The antibody fragment studied here covers a patch of helices and connecting loops, part hydrophobic and part polar, on a DUF6922 domain-containing protein from the Microgenomates group. All structures and binding changes described are computer predictions, not laboratory measurements.

Target sequence: MAKLPSFLKRYFWDVKFSNLDSKKRSTYIIERLLELGNINALHWVFKKYPQTTIKQIICQSPALSKKTANFWSLILDIPKNQIRCLQPDFQKIHKAIWPY

Starting heavy-chain and light-chain variable domains: VH: EVQLQQSGAELVKPGASVKLSCTASGFSITNTIMHWVKQRPEQGLEWIGRILALVNDVKYDPKFQGKATITADTSSNTAYLQLSSLTSEDTAVYYCARSNLSLYWGQGTTLTVSS VL: DIVLTQSQKFMSTSVGDRVSVTCKASQNAYAYLAWYQQKPGQSPKALIYSASTRASGVPDRFTGSGSGTDFTLTISNVQSEDLAEYFCQQSWDDYSTFGGGTKLEIK

Predicted complex (target, then binder):
Amino acid sequence: MAKLPSFLKRYFWDVKFSNLDSKKRSTYIIERLLELGNINALHWVFKKYPQTTIKQIICQSPALSKKTANFWSLILDIPKNQIRCLQPDFQKIHKAIWPY
Amino acid sequence: EVQLQQSGAELVKPGASVKLSCTASGFSITNTIMHWVKQRPEQGLEWIGRILALVNDVKYDPKFQGKATITADTSSNTAYLQLSSLTSEDTAVYYCARSNLSLYWGQGTTLTVSS
Amino acid sequence: DIVLTQSQKFMSTSVGDRVSVTCKASQNAYAYLAWYQQKPGQSPKALIYSASTRASGVPDRFTGSGSGTDFTLTISNVQSEDLAEYFCQQSWDDYSTFGGGTKLEIK
């Protein structure tokens, strides 16, 4: 029952916002807000979640655009060779997103 | 071309506070993570904390929680370390550093806490 | 909290020797490990990042290896200017940490 603050509702048009759990749906929430969030939304993300969780999601996500992944690579000092969606041989596959 | 210029040496009394500065040139501090590190001769390097100025997020080592306050002023491209309730244990060299896959270090600021 | 242990506090060697400085992490740090050299009176300088990638301008005699919990900085053909303290640093965790340092003395 970890609800999101209402000012984030605008980013989650494709689900019932009141049903989002910040712990159970953390990957989905972090991906969406890293892609679309304004500075206030991003501040909430970094306050709410450990930086290691955020970095792991950036590295492993098939859902982030290349532009967003490059931006966060620079800001969070993540080597680009560790970001799956930035690799030359990347393909959007649901099985390849399983973090090992 | 990239430089981190730290403020000059400080001599302060126990119980006081001090604010150390670190001014960046050749890059914007909003585009990186800025770190503060303490060094004493016998204690090696101790990570104090870092600021992600883009989203105003600050993290501290638990040992420095309550002792250190890290801030940034993006308009002057300067990061700050404030140390409160100074004791002789705070006598050290303090480094700022920016991350770019590894740390790029400033020249250090010597803080002496002496009665 | 990832604790980094450099078991050798001091090492003594001679010019031309090969020396290895070790760093052990208490938890998996993956490849998020860097090595720094600090010469007397100077600020630290990056040698290795991402466990094995040499920083710009660092001589080939410095090599980094390891991943996970066991990391090594190897200095081959040691030179007199390699007199310094060597620190490992992990940047995987939210709270970065340093090893205790290894002082390399040249006979």
């Amino acid at each position: 029952m970890a609800k999101l603050p209402s000012f984030l509702k605008r980013y989650f048009w494709d689900v019932k916002f009141s049903n989002l759990d910040s712990k159970k749906r953390s990957t989905y929430i972090i991906e969406r807000l890293l892609e679309l969030g304004n500075i206030n939304a991003l501040h909430w993300v970094f306050k709410k979640y450990p930086q290691t969780t955020i970095k792991q999601i950036i590295c492993q996500s098939p859902a982030l655009s290349k532009k967003t992944a490059n931006f966060w690579s620079l800001i969070l000092d993540i080597p680009k060779n560790q970001i799956r969606c930035l690799q030359p041989d990347f393909q959007k596959i649901h099985k390849a997103i399983w973090p090992y | 071309e990239v430089q981190l210029q730290q403020s000059g040496a400080e001599l302060v009394k126990p119980g006081a506070s001090v604010k150390l500065s670190c001014t960046a040139s050749g890059f914007s501090i909003t585009n990186t993570i800025m770190h503060w590190v303490k060094q004493r001769p016998e204690q090696g390097l101790e990570w104090i904390g870092r600021i992600l100025a883009l989203v105003n997020d600050v993290k501290y080592d638990p040992k420095f929680q309550g002792k250190a306050t890290i801030t940034a002023d993006t308009s002057s491209n300067t990061a700050y370390l404030q140390l409160s309730s100074l004791t002789s244990e705070d006598t050290a060299v303090y480094y700022c550093a920016r991350s770019n896959l590894s740390l790029y270090w400033g020249q250090g600021t010597t803080l002496t806490v002496s009665s | 909290d990832i604790v980094l242990t450099q078991s050798q506090k001091f090492m003594s060697t001679s010019v031309g020797d090969r020396v290895s400085v070790t760093c052990k992490a208490s938890q998996n740090a993956y490849a998020y490990l860097a090595w720094y050299q600090q010469k007397p009176g100077q600020s630290p300088k990056a040698l290795i990042y991402s466990a094995s990638t040499r920083a710009s301008g660092v001589p080939d005699r410095f090599t980094g290896s390891g991943s996970g919990t066991d990391f090594t900085l190897t200095i081959s053909n040691v030179q007199s200017e390699d007199l310094a303290e060597y620190f490992c640093q992990q940047s995987w965790d939210d709270y970065s940490t340093f090893g205790g340092g290894t002082k390399l003395e040249i006979k």

Residues are numbered sequentially along each chain, not by an antibody convention. Each variant is built on the reference, the best design so far, and compared with it.

## Variant 1

Predicted binding by the variant with heavy-chain Asn31→Phe and Leu54→Lys and light-chain Tyr32→Leu and Trp92→Ser trails the reference badly. No reliable complex emerges. In the reference, Leu54 lies against target Phe71 and Ile75, Tyr32 against Pro79 and Gln82, and Trp92 against Gln56, while Asn31 is peripheral. Placing a charge on a hydrophobic patch and removing two aromatic rings could each be costly.

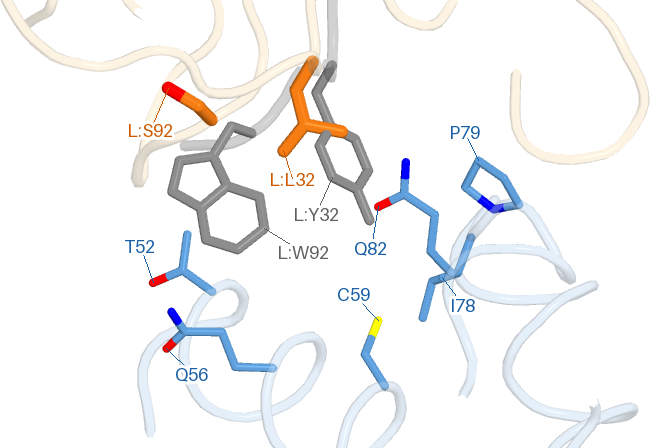
Light-chain Tyr32→Leu and Trp92→Ser, overlaid on the reference pose near target Gln56, Pro79 and Gln82, with old side chains gray, new ones orange and target residues blue. Each close-up shows one of several predicted models, with close polar atoms joined by dashes; the description keeps to bonds found in a majority of the models.

## Variant 2

With heavy-chain Leu52→Pro and Leu101→Tyr in place, predicted binding is far weaker. Leu52 normally packs against target Phe46 and Leu76, and Leu101 against Asp77 and Pro79. Proline may distort CDR-H2, or tyrosine may crowd the target loop, but the variant's placement is too uncertain to tell.

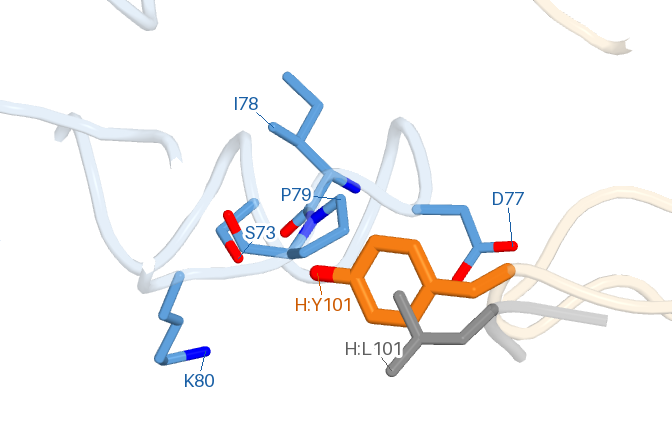
Heavy-chain Leu101→Tyr, overlaid on the reference pose near target Asp77 and Pro79.

## Variant 3

The mutations are heavy-chain Leu52→Ile, Leu54→Gly and Val55→Ala and light-chain Tyr32→Trp, and the modelled hold is much looser. No dependable pose remains. Shortening residues 54 and 55 plausibly uncovers target Leu42, Phe46, Phe71 and Ile75, although the other two mutations may also contribute.

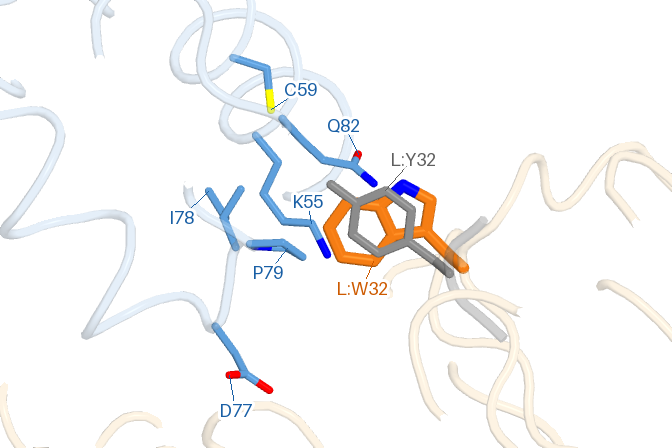
Light-chain Tyr32→Trp, overlaid on the reference pose near target Pro79 and Gln82.

## Variant 4

Predicted binding by the heavy-chain Ile33→Leu, Val55→Thr, Asn56→His and Asn100→Lys variant resembles that of the reference. Threonine, shaped like valine, keeps the packing on target Leu42 and the backbone hydrogen bond to His43, but leans on His43 instead of Phe46. Leu33 only grazes target Leu76, and residues 56 and 100 stay marginal. Small gains and losses elsewhere appear to cancel, and the mutations are not retained.

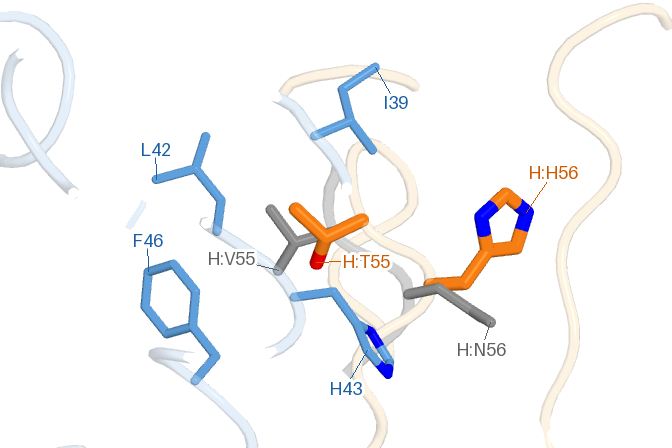
Heavy-chain Val55→Thr and Asn56→His beside target Leu42, His43 and Phe46.

## Variant 5

With heavy-chain Asn100→Gly alone, predicted binding is far weaker, and the complex has no well-defined arrangement. The asparagine merely brushes target Asp77, so its contacts do not explain the loss.

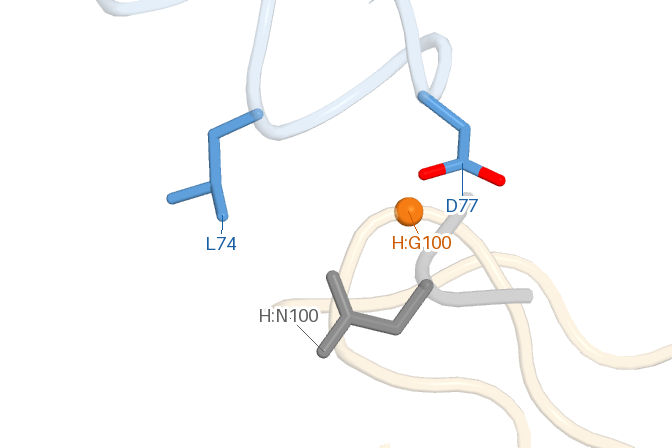
Heavy-chain Asn100→Gly, overlaid on the reference pose near target Leu74 and Asp77.

## Variant 6

Heavy-chain Leu103→His and light-chain Asp93→Thr together make the modelled hold much tighter. Asp93 scarcely reaches target Thr52, whereas Thr93 packs against it and forms a backbone hydrogen bond to Gln51. A neutral, branched side chain may suit this uncharged spot better than a carboxylate.

His103 comes just within reach of target Asp77, which Leu103 did not contact. Heavy-chain Asn100 gains a hydrogen bond to the target Leu74 backbone, while heavy-chain Leu101 loses its contacts. The credit cannot be divided, and both mutations enter the new reference.

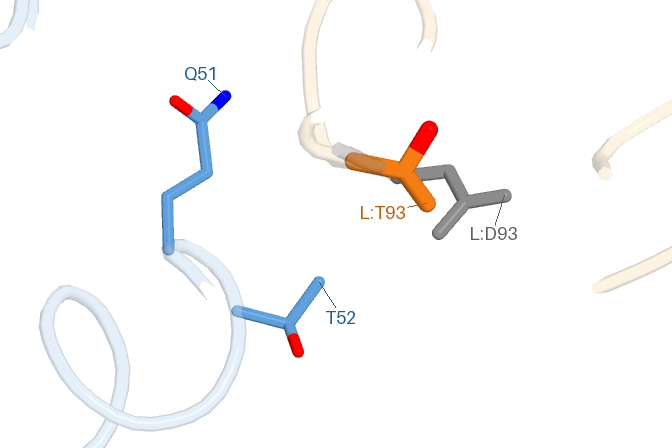
Light-chain Asp93→Thr beside target Gln51 and Thr52.

## Variant 7

Predicted binding by the light-chain Trp92→His and Asp94→Asn variant falls far below the reference. Tryptophan spans target Thr52, Lys55 and Gln56, but the smaller histidine packs only on Thr52 and loses a backbone hydrogen bond to Gln51. Asn94 still bonds to the Gln51 backbone but gives up the aspartate's packing on Pro50 and Gln51. CDR-L3 thus covers less surface, the likely cause.

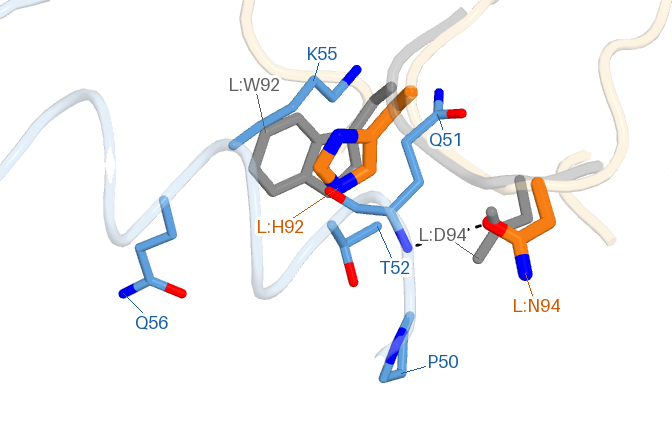
Light-chain Trp92→His and Asp94→Asn beside target Pro50, Gln51, Thr52, Lys55 and Gln56.

## Variant 8

With heavy-chain Asn100→Gly in the current reference, predicted binding is about the same. The hydrogen bond to the target Leu74 backbone and the packing on Asp77 disappear at little cost. The same mutation was damaging in variant 5, so the improved interface may be better able to absorb it. Asn100 stays.

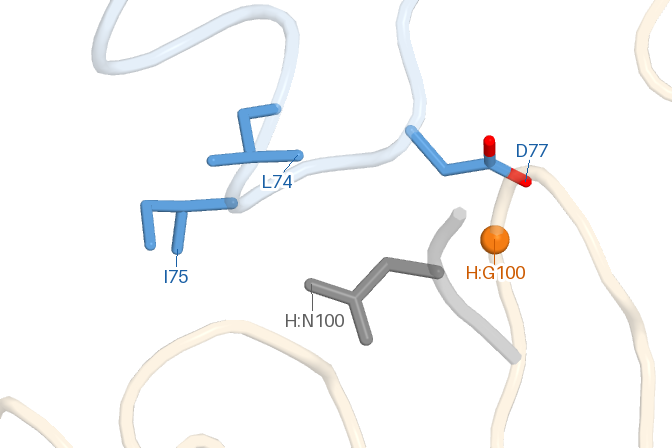
Heavy-chain Asn100→Gly beside target Leu74, Ile75 and Asp77.

## Variant 9

The mutations are heavy-chain Ile33→Trp and light-chain Tyr32→Trp, and the modelled hold is much looser. Trp33 keeps contact with target Leu76 and adds a hydrogen bond to the Ile75 backbone, but heavy-chain Leu52 leaves Phe46. Trp32 retains target Lys55 and Ile78 but loses Pro79. The larger rings may disturb the fit, outweighing the added bonding.

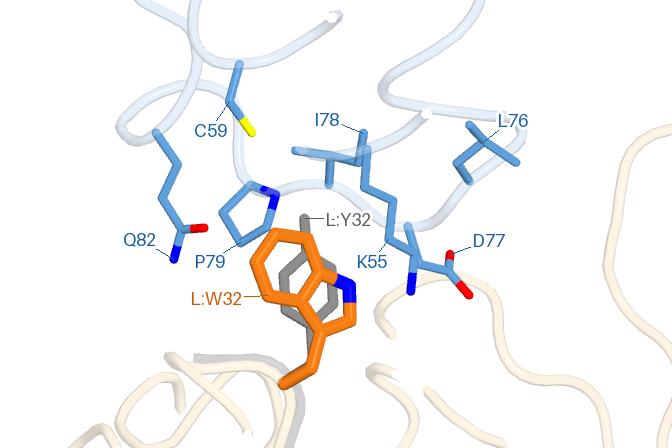
Light-chain Tyr32→Trp beside target Lys55, Ile78 and Pro79.

## Variant 10

Predicted binding by the light-chain Ala31→Val variant surpasses that of the reference. Alanine makes no lasting contact, whereas valine reaches target Gln82. Its extra methyl groups probably extend the packing at the rim of the interface. This variant becomes the reference.

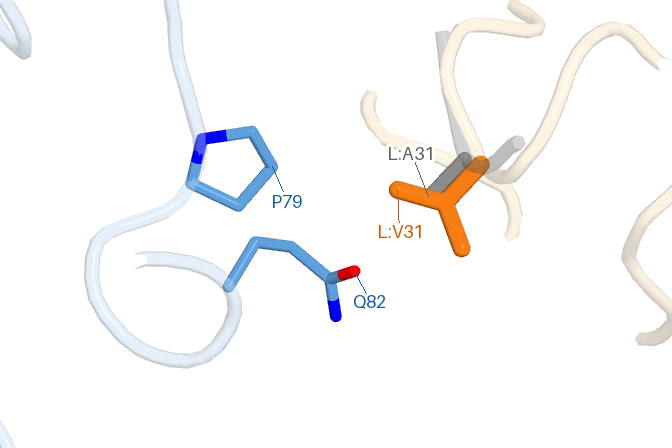
Light-chain Ala31→Val beside target Pro79 and Gln82.

## Variant 11

With heavy-chain His103→Phe and light-chain Tyr32→Phe, Trp92→Leu and Thr93→Ser in place, predicted binding is far weaker. Phe103 cannot make the hydrogen bond that histidine now forms with target Asp77. Phe32 loses target Lys55, Leu92 keeps only Thr52, and Ser93 hardly contacts Gln51 or Thr52. Light-chain Tyr30 also loses its hydrogen bond to Gln56. As in variant 7, smaller CDR-L3 side chains accompany a broad retreat from the target helix.

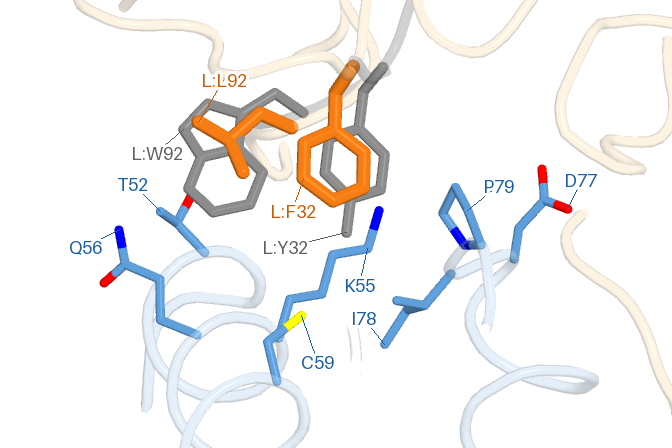
Light-chain Trp92→Leu and Tyr32→Phe beside target Thr52, Lys55, Gln56 and Pro79.

## Variant 12

Heavy-chain Ile33→Val, Asp57→Gly and Asn100→Trp, combined with light-chain Tyr30→Gly, make the modelled hold much looser. No trustworthy pose is found. The mutations trim or remove side chains touching target Leu76, Phe46 and Gln56 and introduce a bulky ring near Leu74 and Asp77. Their individual effects cannot be separated.

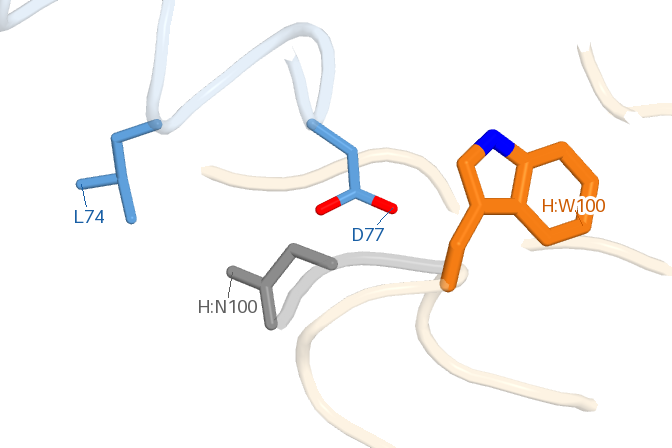
Heavy-chain Asn100→Trp, overlaid on the reference pose near target Leu74 and Asp77.

## Variant 13

Predicted binding by the heavy-chain Leu101→Gly variant matches the reference. Residue 101 now engages target Asp77 through a backbone hydrogen bond, which glycine preserves, so the side chain appears dispensable. The reference is unchanged.

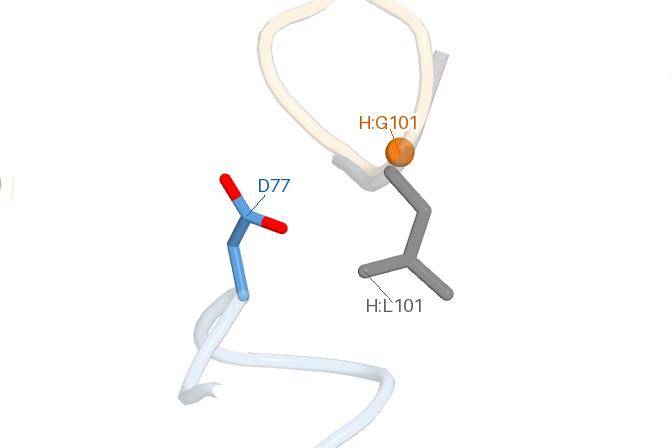
Heavy-chain Leu101→Gly beside target Asp77.

## Variant 14

With heavy-chain Val55→Phe in place, predicted binding is weaker. The ring adds packing on target His43 and Trp72, but heavy-chain residues 55 and 56 both lose their backbone hydrogen bonds to His43, and heavy-chain Leu52 loses Phe46. Phenylalanine probably props the loop away from the helix, which the compact threonine of variant 4 did not.

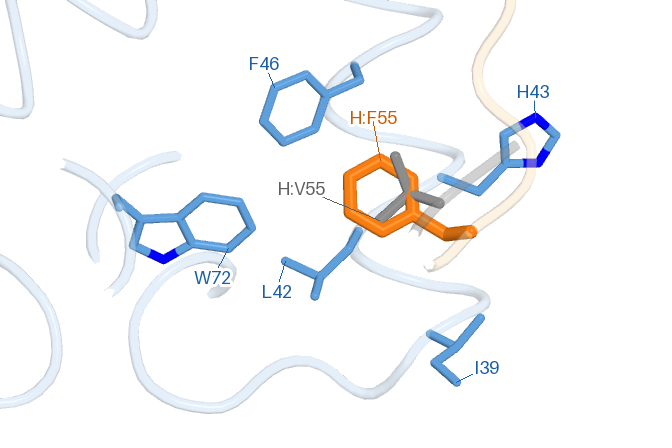
Heavy-chain Val55→Phe beside target Leu42, His43, Phe46 and Trp72.

## Variant 15

The mutation is light-chain Tyr30→Leu, and the modelled hold is neither tighter nor looser. Leucine loses the hydrogen bond to target Gln56 and makes no replacement contact. That bond may be worth little because water can satisfy both partners. Tyr30 stays.

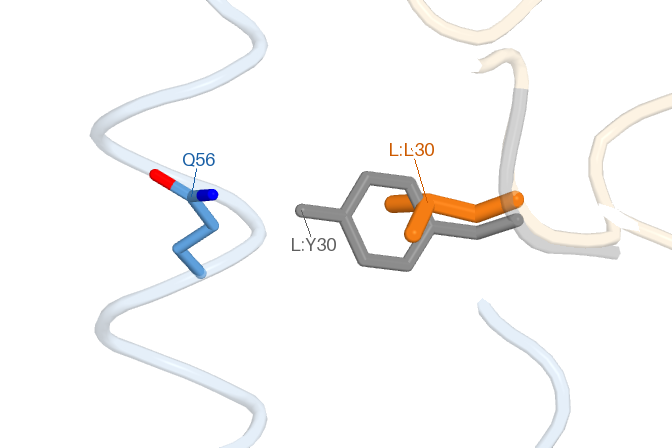
Light-chain Tyr30→Leu beside target Gln56.

## Variant 16

Predicted binding by the variant with heavy-chain Leu101→Gly and light-chain Tyr32→Phe, Ser91→Leu and Tyr95→Val exceeds the reference. Phe32 keeps target Lys55 and Pro79 and adds Ile78, a nonpolar setting that may suit a ring without a hydroxyl. It lost Lys55 in variant 11, so its fit seems to depend on its neighbors.

Gly101 and Leu91 preserve backbone hydrogen bonds to target Asp77 and Lys55, respectively, and residue 95 makes no steady contact before or after. Heavy-chain His103 loses its bond to Asp77. No single mutation can be credited, and all four pass into the new reference.

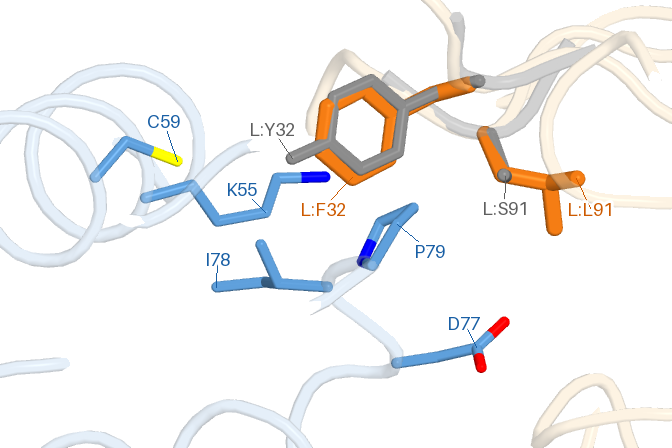
Light-chain Tyr32→Phe and Ser91→Leu beside target Lys55, Ile78 and Pro79.

## Variant 17

With light-chain Val31→Asn in place, predicted binding is weaker. Both residues pack against target Gln82, so the contacts alone do not explain the difference. Together with variant 10, the result suggests a preference for a branched, nonpolar side chain.

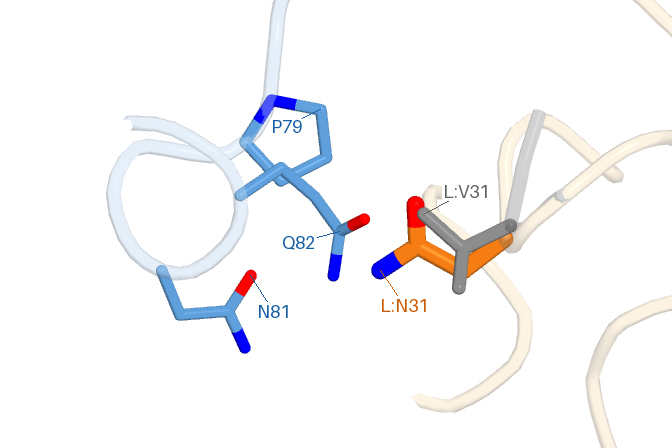
Light-chain Val31→Asn beside target Pro79, Asn81 and Gln82.

## Variant 18

The heavy-chain mutations are Ile33→Ala, Leu52→Lys, Leu54→Asn and Val55→Gly, and the modelled hold is much looser. No credible complex forms. The original side chains cover target Leu76, Phe46, Phe71, Ile75 and Leu42, and small, polar or charged replacements are presumably a poor match for this hydrophobic surface.

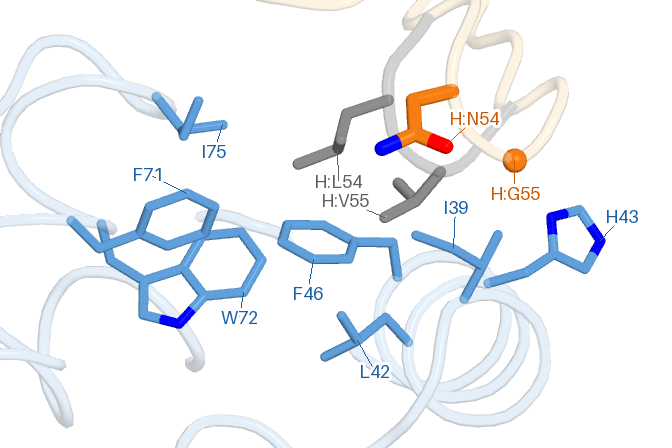
Heavy-chain Leu54→Asn and Val55→Gly, overlaid on the reference pose near target Leu42, Phe46, Phe71 and Ile75.

## What the target favors

The best design is variant 16, with a confidently modelled interface and far better predicted binding than the starting antibody. It carries heavy-chain Leu101→Gly and Leu103→His and light-chain Ala31→Val, Tyr32→Phe, Ser91→Leu, Asp93→Thr and Tyr95→Val.

Final sequence: VH: EVQLQQSGAELVKPGASVKLSCTASGFSITNTIMHWVKQRPEQGLEWIGRILALVNDVKYDPKFQGKATITADTSSNTAYLQLSSLTSEDTAVYYCARSNGSHYWGQGTTLTVSS VL: DIVLTQSQKFMSTSVGDRVSVTCKASQNAYVFLAWYQQKPGQSPKALIYSASTRASGVPDRFTGSGSGTDFTLTISNVQSEDLAEYFCQQLWTDVSTFGGGTKLEIK

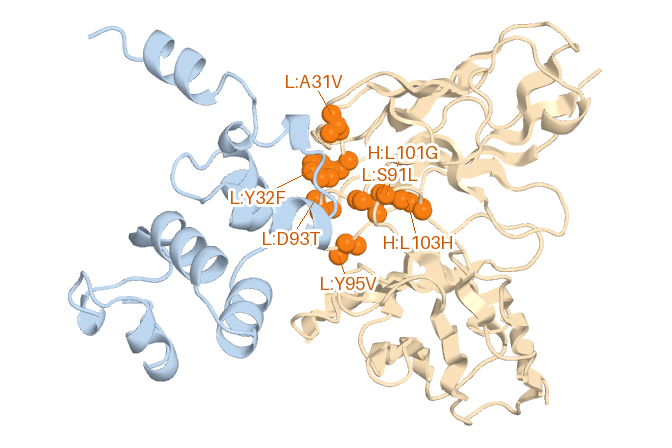
The final complex, with the target pale blue, the binder pale orange and side chains that differ from the start as orange spheres.

Over target Leu42, Phe46, Phe71, Ile75 and Leu76, the predictions favor medium-sized aliphatic side chains: heavy-chain Ile33, Leu52, Leu54 and Val55. Position 55 appears to need a compact residue that lets the backbone reach target His43.

Along target Pro50 to Gln56, they favor light-chain Trp92, Thr93 and Asp94, which combine broad packing with hydrogen bonds involving the backbone. Target Ile78, Pro79 and Gln82 suit light-chain Phe32 and Val31. The side chains of heavy-chain residue 101 and light-chain Tyr30 matter less.

The models argue against stripping or charging the heavy-chain hydrophobic cluster, shrinking light-chain Trp92, and placing large rings at heavy-chain 33 or 55 or tryptophan at light-chain 32. Except for position 55, these warnings rest on combined mutations and are correspondingly less certain.